# Shaping a minibinder against RsfS

An aspartate sits on a strand of the bacterial ribosomal silencing factor RsfS, a negative charge beside a patch of valine, leucine and phenylalanine side chains. An 83-residue minibinder lays its first and third helices across this part of the target. All structures and binding effects described here are computed, and none is measured.

Target sequence: MQLNKMQRLVIDALEDAKAQDIKVFDTTELTSLFDRVIIASGTSNRQTRAIARSVYDAVREQGLEVLSLEGEDTGEWVVLDLGDIVVHCMQPAIRQYYHLEAIWGEKPVKVKLLPQSQLVPPVNQGFDPMQPFNDE

Starting binder: MKDLIFMYLRWLREKAKEVIRKKKKEQGIPSNAETRAIDDARVDAAYNYIRGKVKQTDDEDEMMDLFQELINLLQGVIAYALQ

Here is the predicted structure of the unmutated complex.
């Protein structure tokens, strides 16, 4: 499948599951590991798994392979490796903490998104990716 | 919360191995179990070097600098394997 068609398939699957803050980056000048990074957020562990699962199912329905799926058990940060496209489904606090956009975000790709998909969900107060604290 | 960064570092390690194999196949470079093991060992060395440093720090900025350093090291390992 052509890169742009796969990219659209992924974005559509993310939007179908109500993913928010969808960003697409061209990584071809940064690394030979992959050509695109797509980052999206769910507002809970369950929604983060759901948006990742939506992408997984859409890719498989097209008869295409998902090379790996990491992090689904916690739902805090799920990585889908589609080969040339890598999809990061992250809770907002995790996304803020690791700042993957500082690493991969030099060349954003302009894509058409639904208005809801452009919303930036709030970072949960009290969420701490460092395990564990007394107030958990 | 280092568990999430270690998960991602391990994924990068395996991704680099896969990319080497894919690019060798695309470029017609011979590959067998012995040459794959050599390539894998080079990837593992870069990964273990960075993983060791990440284990020794709780500084968020340092962890992200190390993550970027691993990406740079892996790019070099891939380039070397394709020579």
């Amino acid at each position: 499948m052509q890169l742009n068609k796969m990219q659209r398939l992924v974005i559509d699957a993310l939007e179908d599951a109500k993913a928010q803050d969808i960003k697409v980056f061209d990584t071809t000048e940064l690394t030979s590991l992959f050509d695109r990074v797509i980052i999206a957020s769910g507002t809970s562990n369950r929604q983060t798994r759901a948006i990742a699962r939506s992408v997984y199912d859409a890719v498989r329905e097209q008869g295409l392979e998902v090379l790996s799926l990491e992090g689904e058990d916690t739902g805090e940060w799920v990585v889908l490796d589609l080969g040339d496209i890598v999809v990061h489904c992250m809770q907002p606090a995790i996304r803020q903490y690791y700042h993957l956009e500082a690493i991969w975000g030099e060349k954003p790709v302009k894509v058409k998104l639904l208005p809801q998909s452009q919303l930036v969900p709030p970072v949960n107060q009290g969420f701490d990716p460092m395990q564990p604290f007394n107030d958990e | 919360m280092k568990d999430l960064i270690f998960m991602y570092l391990r994924w990068l390690r395996e991704k680099a191995k896969e990319v080497i194999r894919k690019k060798k196949k695309e470029q017609g470079i011979p590959s067998n179990a012995e040459t794959r093991a050599i390539d894998d060992a080079r990837v593992d060395a870069a990964y273990n070097y960075i993983r060791g440093k990440v284990k020794q720090t709780d500084d968020e900025d340092e962890m992200m600098d190390l993550f970027q350093e691993l990406i740079n090291l892996l790019q070099g390992v891939i380039a070397y394997a394709l020579q």

Every swap is made in the binder. Each design is built from, and compared with, the working design, meaning the best one so far.

## Helix 3 and the binder's N-terminus

Q: If we introduce Q75D, should we expect the binder to improve?

A: Yes, improvement is expected. On helix 3, the binder's Q75 hydrogen bonds to the side chain and backbone of target S32. Aspartate keeps those bonds and also touches and hydrogen bonds to target T31. A carboxylate is a good acceptor, which probably suits the neighbouring hydroxyls of this loop. Q75D joins the working design.

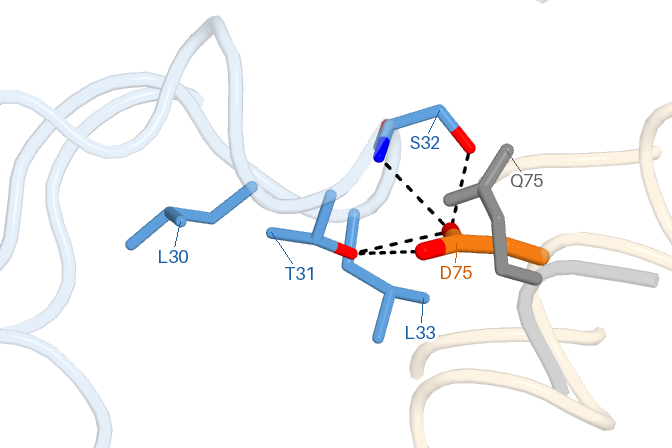
Q75D beside target T31 and S32, with the old side chain gray, the new one orange and target residues blue. The close-ups each come from a single predicted structure, whose polar contacts are dashed; some don't hold up in repeat predictions, and the text doesn't count them.

Q: Consider M1S with E60P. Does the pair raise, lower or preserve predicted binding?

A: It raises predicted binding. The binder's M1 rests against target I94 and Y97 and makes a backbone hydrogen bond to Y98, whereas serine only grazes Y98. On helix 3, proline keeps the glutamate's contact with target Y97 and adds Y98. A nonpolar ring may suit these tyrosines better than a charge does, but neither swap can be credited alone. Both are carried forward.

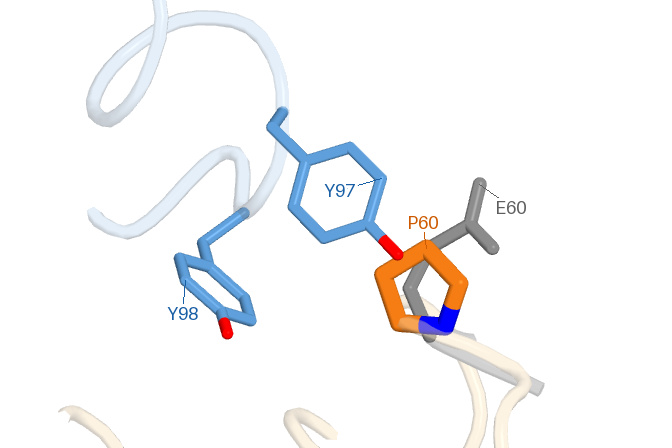
E60P beside target Y97 and Y98.

## The target's sheet and flanking loops

Q: Categorise the predicted effect of W11F: affinity-enhancing, affinity-reducing or affinity-neutral?

A: Affinity-neutral, by prediction. The binder's W11, on helix 1, spreads over target F34, E70, V79, D81 and V86 and hydrogen bonds to S68. Phenylalanine keeps only V79, D81 and V86, while the binder's K15 picks up target F34. An aromatic ring over the centre of the patch appears sufficient. The working design keeps W11.

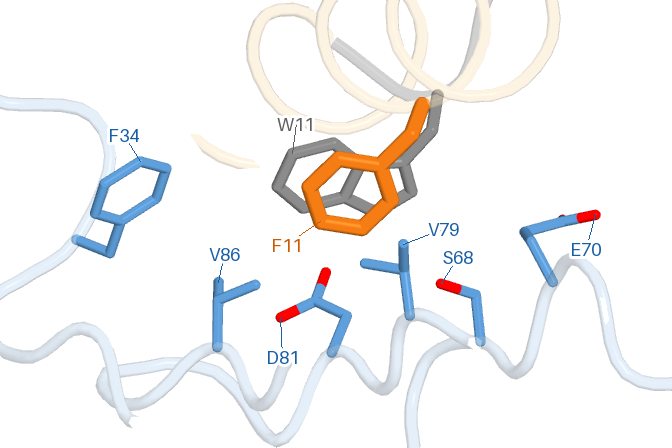
W11F among target F34, S68, E70, V79, D81 and V86.

Q: Is the design with L4V and D75I predicted to bind more tightly than the working design?

A: No, it is predicted to bind far less tightly. The binder's L4 touches target E76, W77 and I94; the shorter valine keeps W77 and trades the others for Y98. Isoleucine at binder position 75 still meets target T31 but cannot make the aspartate's hydrogen bonds to T31 and S32. Either loss could matter, and neither swap is kept.

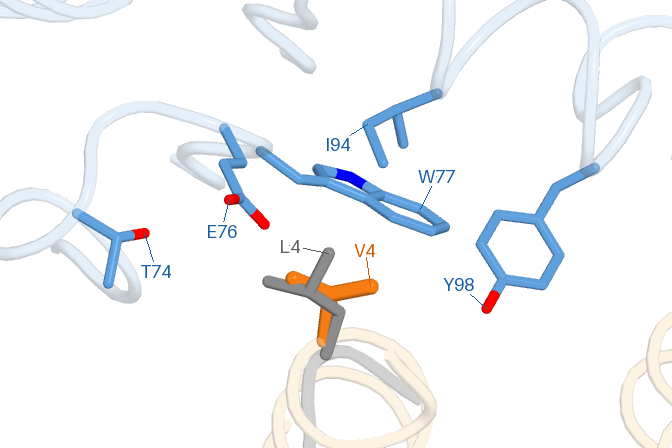
L4V near target E76, W77, I94 and Y98.

Q: If we introduce K15R, should we expect an improvement?

A: No, expect a large decline. The binder's K15, on helix 1, lies against target L33 and D81, forms a salt bridge with D81 and hydrogen bonds to the backbone of G83. Arginine keeps the bridge and that bond, and adds a bond to the target's L33 backbone. The binder's M7 and W11 lose touch with target V79 and E70 respectively, so the bulkier group may disturb the helix's seating, but the contacts do not explain so large a drop. K15 stays.

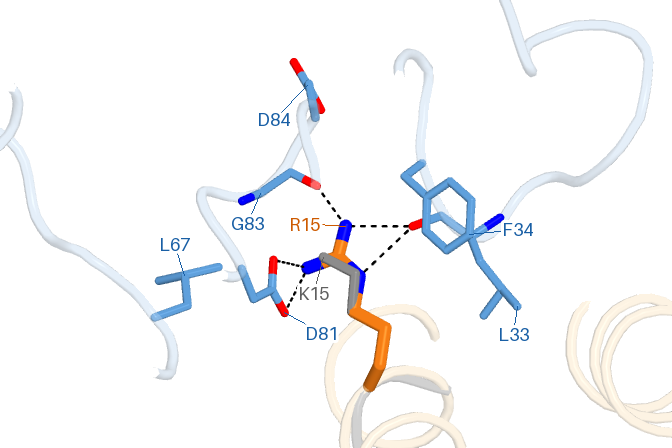
K15R near target L33, D81 and G83.

Q: Consider W11M. Is it expected to raise, lower or preserve binding?

A: It lowers predicted binding. Of the broad target patch beneath the tryptophan, methionine touches only V79, and the binder's M7 loses its own contact with that valine. Since phenylalanine is tolerated without the bond to target S68, the likely shortfall is the flat surface of a ring. The swap is dropped.

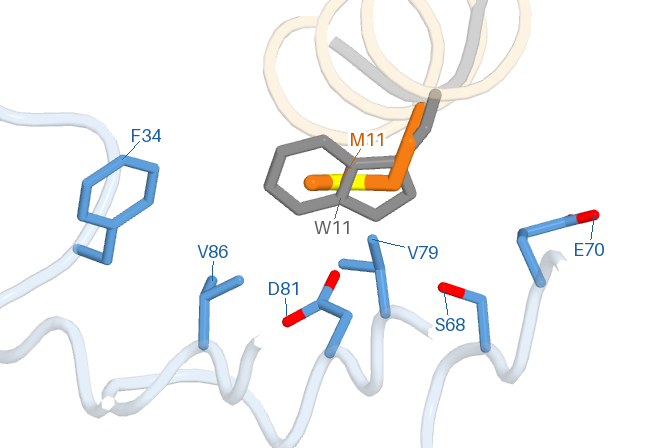
W11M with target F34, V79, D81 and V86.

Q: Is K15Q modelled as affinity-enhancing, affinity-reducing or affinity-neutral?

A: Strongly affinity-reducing, in the model. Glutamine stays against target L33 and hydrogen bonds to its backbone, but gives up the salt bridge to D81 and the bond to G83. A neutral amide seems a poor substitute for lysine's charged tip, and the working design is unchanged.

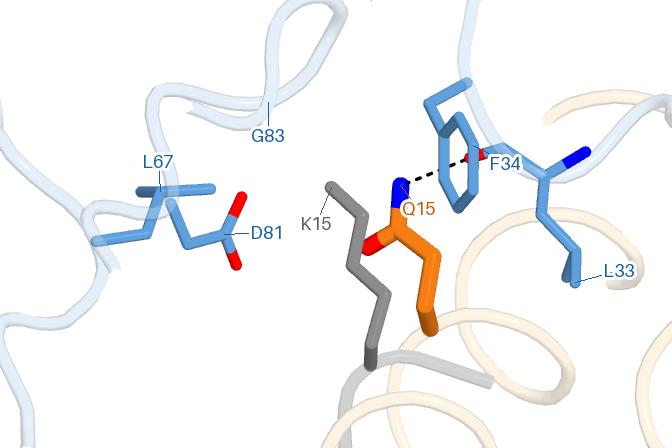
K15Q beside target L33, D81 and G83.

Q: Should the design with K15F and K23L bind more tightly than the working design?

A: No, far weaker binding is predicted. This binder cannot be placed reliably on the target, so its new contacts are unknown. Phenylalanine cannot form the salt bridge that the binder's K15 makes with target D81, while the binder's K23 only brushes target S32 to begin with. That makes K15F the likelier cause, although the pair does not isolate it. Both are set aside.

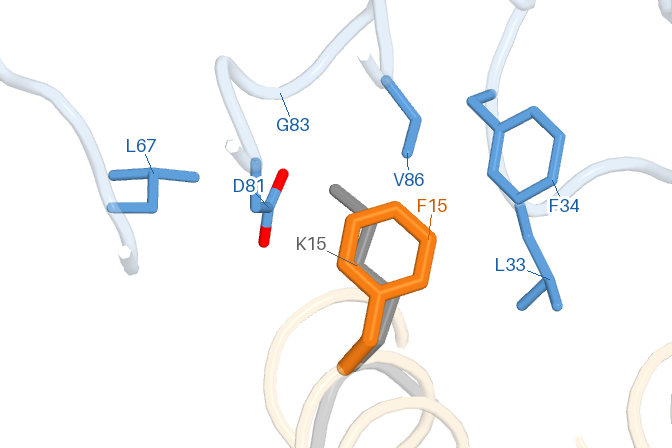
K15F with target L33, F34, D81 and V86.

Q: If we introduce M7K, should the binder improve?

A: No, expect a decline. The binder's M7 lies over target E70 and V79, and lysine leaves them for a salt bridge with target D73. Nearby, the binder's L4 loses target E76 and I94, and its Y8 shifts a hydrogen bond from target H88 to the W77 backbone. The new charge pair apparently fails to repay the lost packing, so M7 remains.

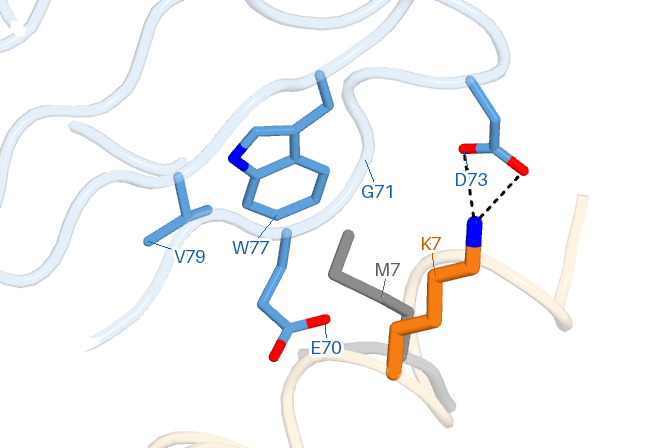
M7K near target E70, D73, W77 and V79.

Q: Consider E18D. Does it raise, lower or preserve computed binding?

A: It preserves computed binding. The binder's E18 sits close to the like charge of target D81, while the shorter aspartate makes no lasting contact. Any repulsion relieved seems too small to matter, and the working design keeps E18.

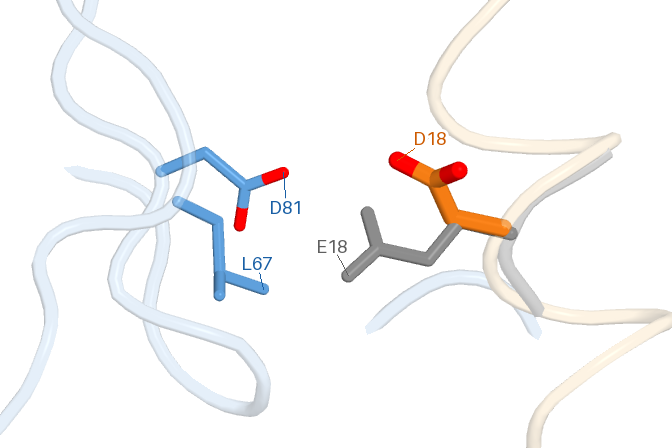
E18D near target L67 and D81.

Q: How should we categorise K15E: predicted to enhance affinity, reduce it or leave it alone?

A: It is predicted to reduce affinity sharply. Glutamate puts a negative charge beside target D81, turning an attraction into a likely repulsion, and the contacts with target L33 and G83 disappear. Neutral glutamine also fares very poorly here, so losing lysine may be damaging enough even without the repulsion. The swap is not kept.

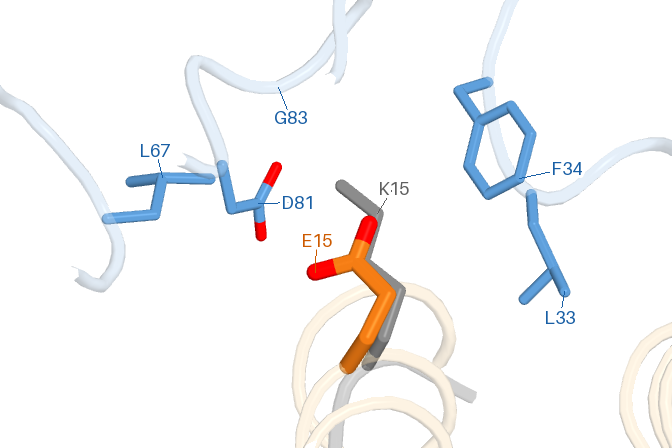
K15E beside target L33, D81 and G83.

Q: Is the design with K15L and D75Q expected to bind more tightly than the working design?

A: No, it is expected to bind far less tightly. No dependable bound arrangement emerges, so we can reason only from what is removed. Leucine has no charge to offer target D81, and D75Q undoes the earlier gain at target T31 and S32. Both may contribute, and neither is carried forward.

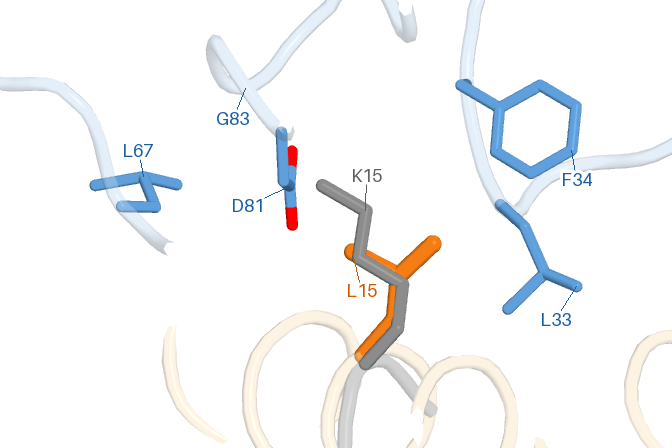
K15L, overlaid on the earlier design's pose, near target L33, D81 and G83.

## Helix 2 and the middle of helix 1

Q: If we introduce R42K, should we expect a better binder?

A: No, expect no meaningful change. Binder position 42 lies on helix 2, where neither side chain holds a contact with the target. A backbone hydrogen bond appears between the binder's S1 and target M130, with no evident benefit. R42 stays.

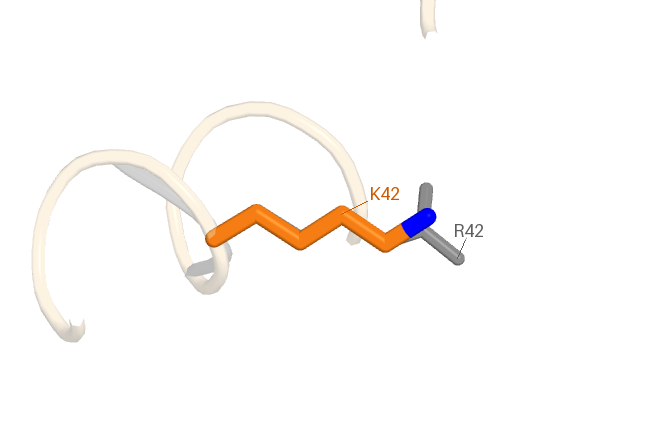
R42K, with no target residue close enough to draw.

Q: Consider W11F with I38A. Is binding predicted to rise, fall or hold?

A: It is predicted to hold. Phenylalanine again covers target V79, D81 and V86, and binder position 38, on helix 2, has no lasting target contact before or after. Small shifts elsewhere run both ways: the binder's K15 gains target F34, for example, while its Y8 loses target V79. The result agrees with W11F alone, and neither swap is adopted.

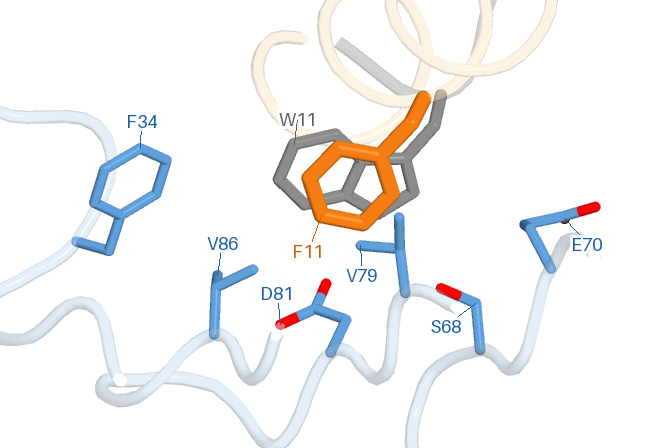
W11F over target V79, D81 and V86.

Q: Categorise A16M with E18K: is the prediction affinity-enhancing, affinity-reducing or affinity-neutral?

A: The prediction is affinity-reducing. Methionine rests on target L33, which alanine hardly reaches, and lysine removes the like charge near target D81 and hydrogen bonds to the L67 backbone. Yet the binder's I5, W11 and K15 lose their packing against target W77, F34 and L33 respectively. The new contacts may come at the expense of more useful ones along helix 1, though which swap is responsible is unclear. Both are dropped.

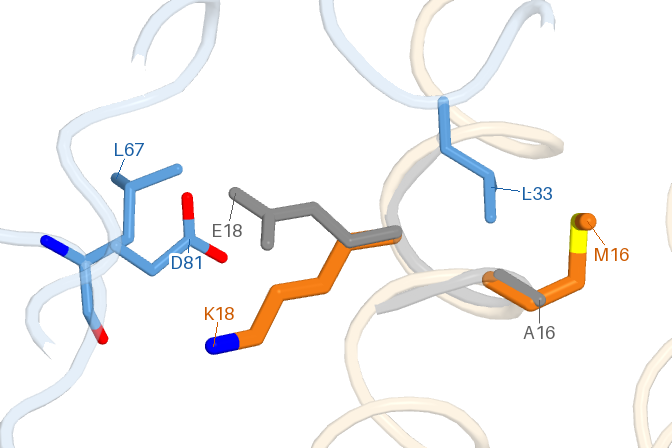
E18K and A16M near target L33, L67 and D81.

Q: Does the K15N design bind more tightly than the working design in the model?

A: No, it is modelled as binding far less tightly. Asparagine hydrogen bonds to target D81, but it forms no salt bridge and loses target L33 and G83. Taken with the arginine and glutamine results, this suggests that the site needs lysine's charge, reach and slim shape together. K15 is retained.

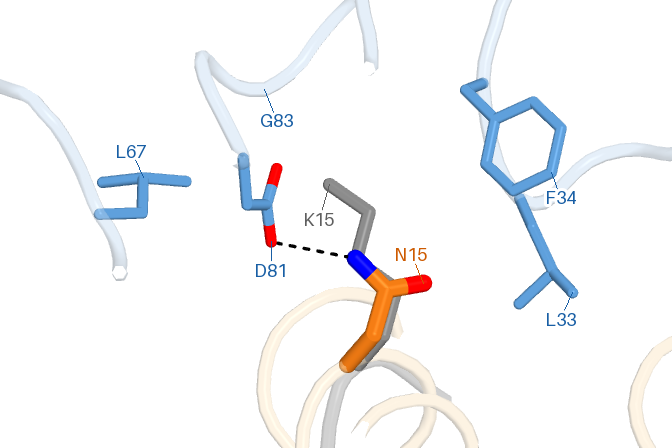
K15N beside target L33, D81 and G83.

## The target's helical face and adjoining sheet

Q: If we introduce F67V, should we expect the binder to improve?

A: Yes, improvement is expected. On helix 3, the binder's F67 touches target L100 and I103, and valine keeps only I103. The binder's M7 gains target W77, while its Y8 loses target V79 and the hydrogen bond to H88. A smaller side chain may let the helices settle more comfortably, but the contacts offer no clear explanation. F67V joins the working design.

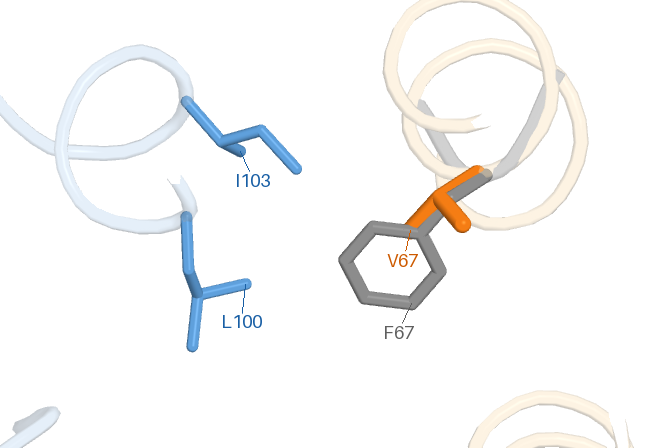
F67V beside target L100 and I103.

Q: Consider Y8R with L12E. Does the pair raise, lower or preserve predicted binding?

A: It lowers predicted binding greatly. The binder's Y8 nestles against target W77, H88 and L100, while its L12 just skims target L33. With both swapped, the placement of the binder is too uncertain to read contacts from. Charges probably suit this largely nonpolar surface poorly, but the two effects cannot be separated. Neither swap is kept.

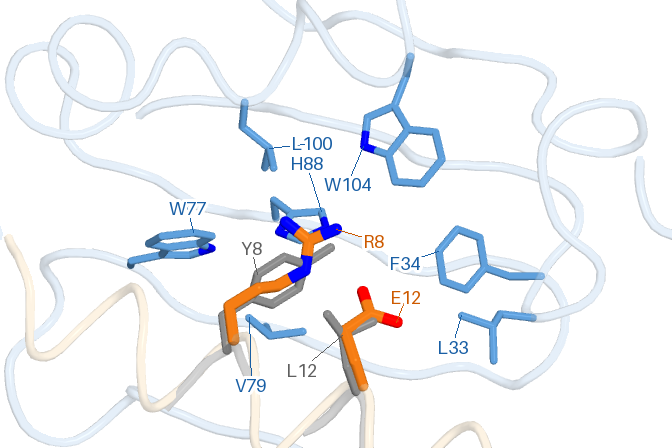
Y8R and L12E, overlaid on the earlier design's pose, near target L33, W77, H88 and L100.

Q: Is W11F with M64L predicted to be affinity-enhancing, affinity-reducing or affinity-neutral?

A: It is predicted to be affinity-neutral. Phenylalanine once more sits on target V79, D81 and V86. At binder position 64, leucine keeps methionine's contacts with target L100 and I103 and exchanges Y98 for H99. Both swaps conserve the character of the side chain, which plausibly explains the even result. The working design stays as it is.

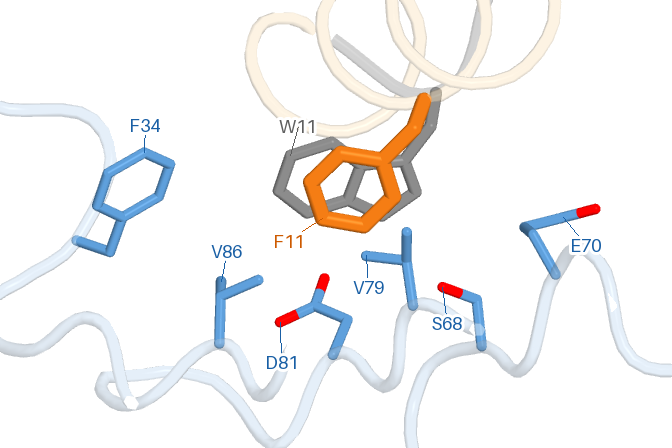
W11F with target F34, S68, V79, D81 and V86.

## The whole interface

The best design overall carries M1S, E60P, F67V and Q75D. It is predicted to bind far better than the start, and its interface is modelled with confidence.

Final binder: SKDLIFMYLRWLREKAKEVIRKKKKEQGIPSNAETRAIDDARVDAAYNYIRGKVKQTDDPDEMMDLVQELINLLDGVIAYALQ

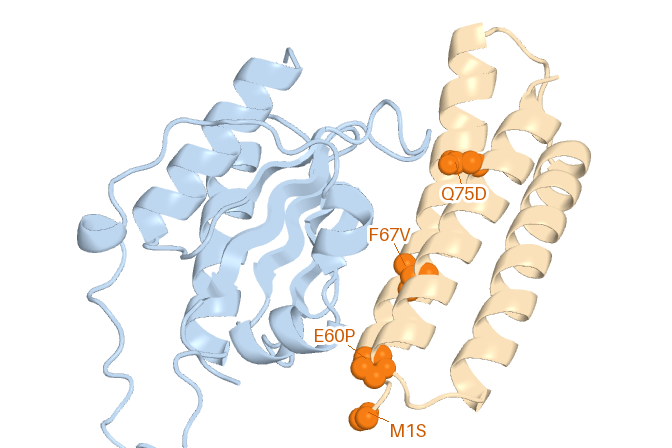
The final complex, with the target pale blue, the binder pale orange and side chains that differ from the start as orange spheres.

On helix 1, the predictions most clearly favor lysine at binder position 15, pairing with target D81 and bonding to the G83 backbone. Every design that replaces it falls far behind, even with arginine. They favor an aromatic ring at binder position 11, either tryptophan or phenylalanine, over target V79, D81 and V86. Methionine is preferred to lysine at binder position 7. The binder's L4 and Y8, both against target W77, also look worth keeping, though that evidence comes from paired swaps.

On helix 3, the predictions favor aspartate at binder position 75, accepting hydrogen bonds from target T31 and S32. Nonpolar side chains suit the surface around target L100 and I103: valine does better than phenylalanine at binder position 67, and methionine or leucine appears to serve at 64. Proline at binder position 60 and serine at position 1 are favored as a pair.

The tested swaps on helix 2 make little predicted difference. What the predictions disfavor is disturbing the lysine at the target's aspartate, putting charges where helix 1 relies on nonpolar packing, and adding new contacts at the cost of those already lining that helix.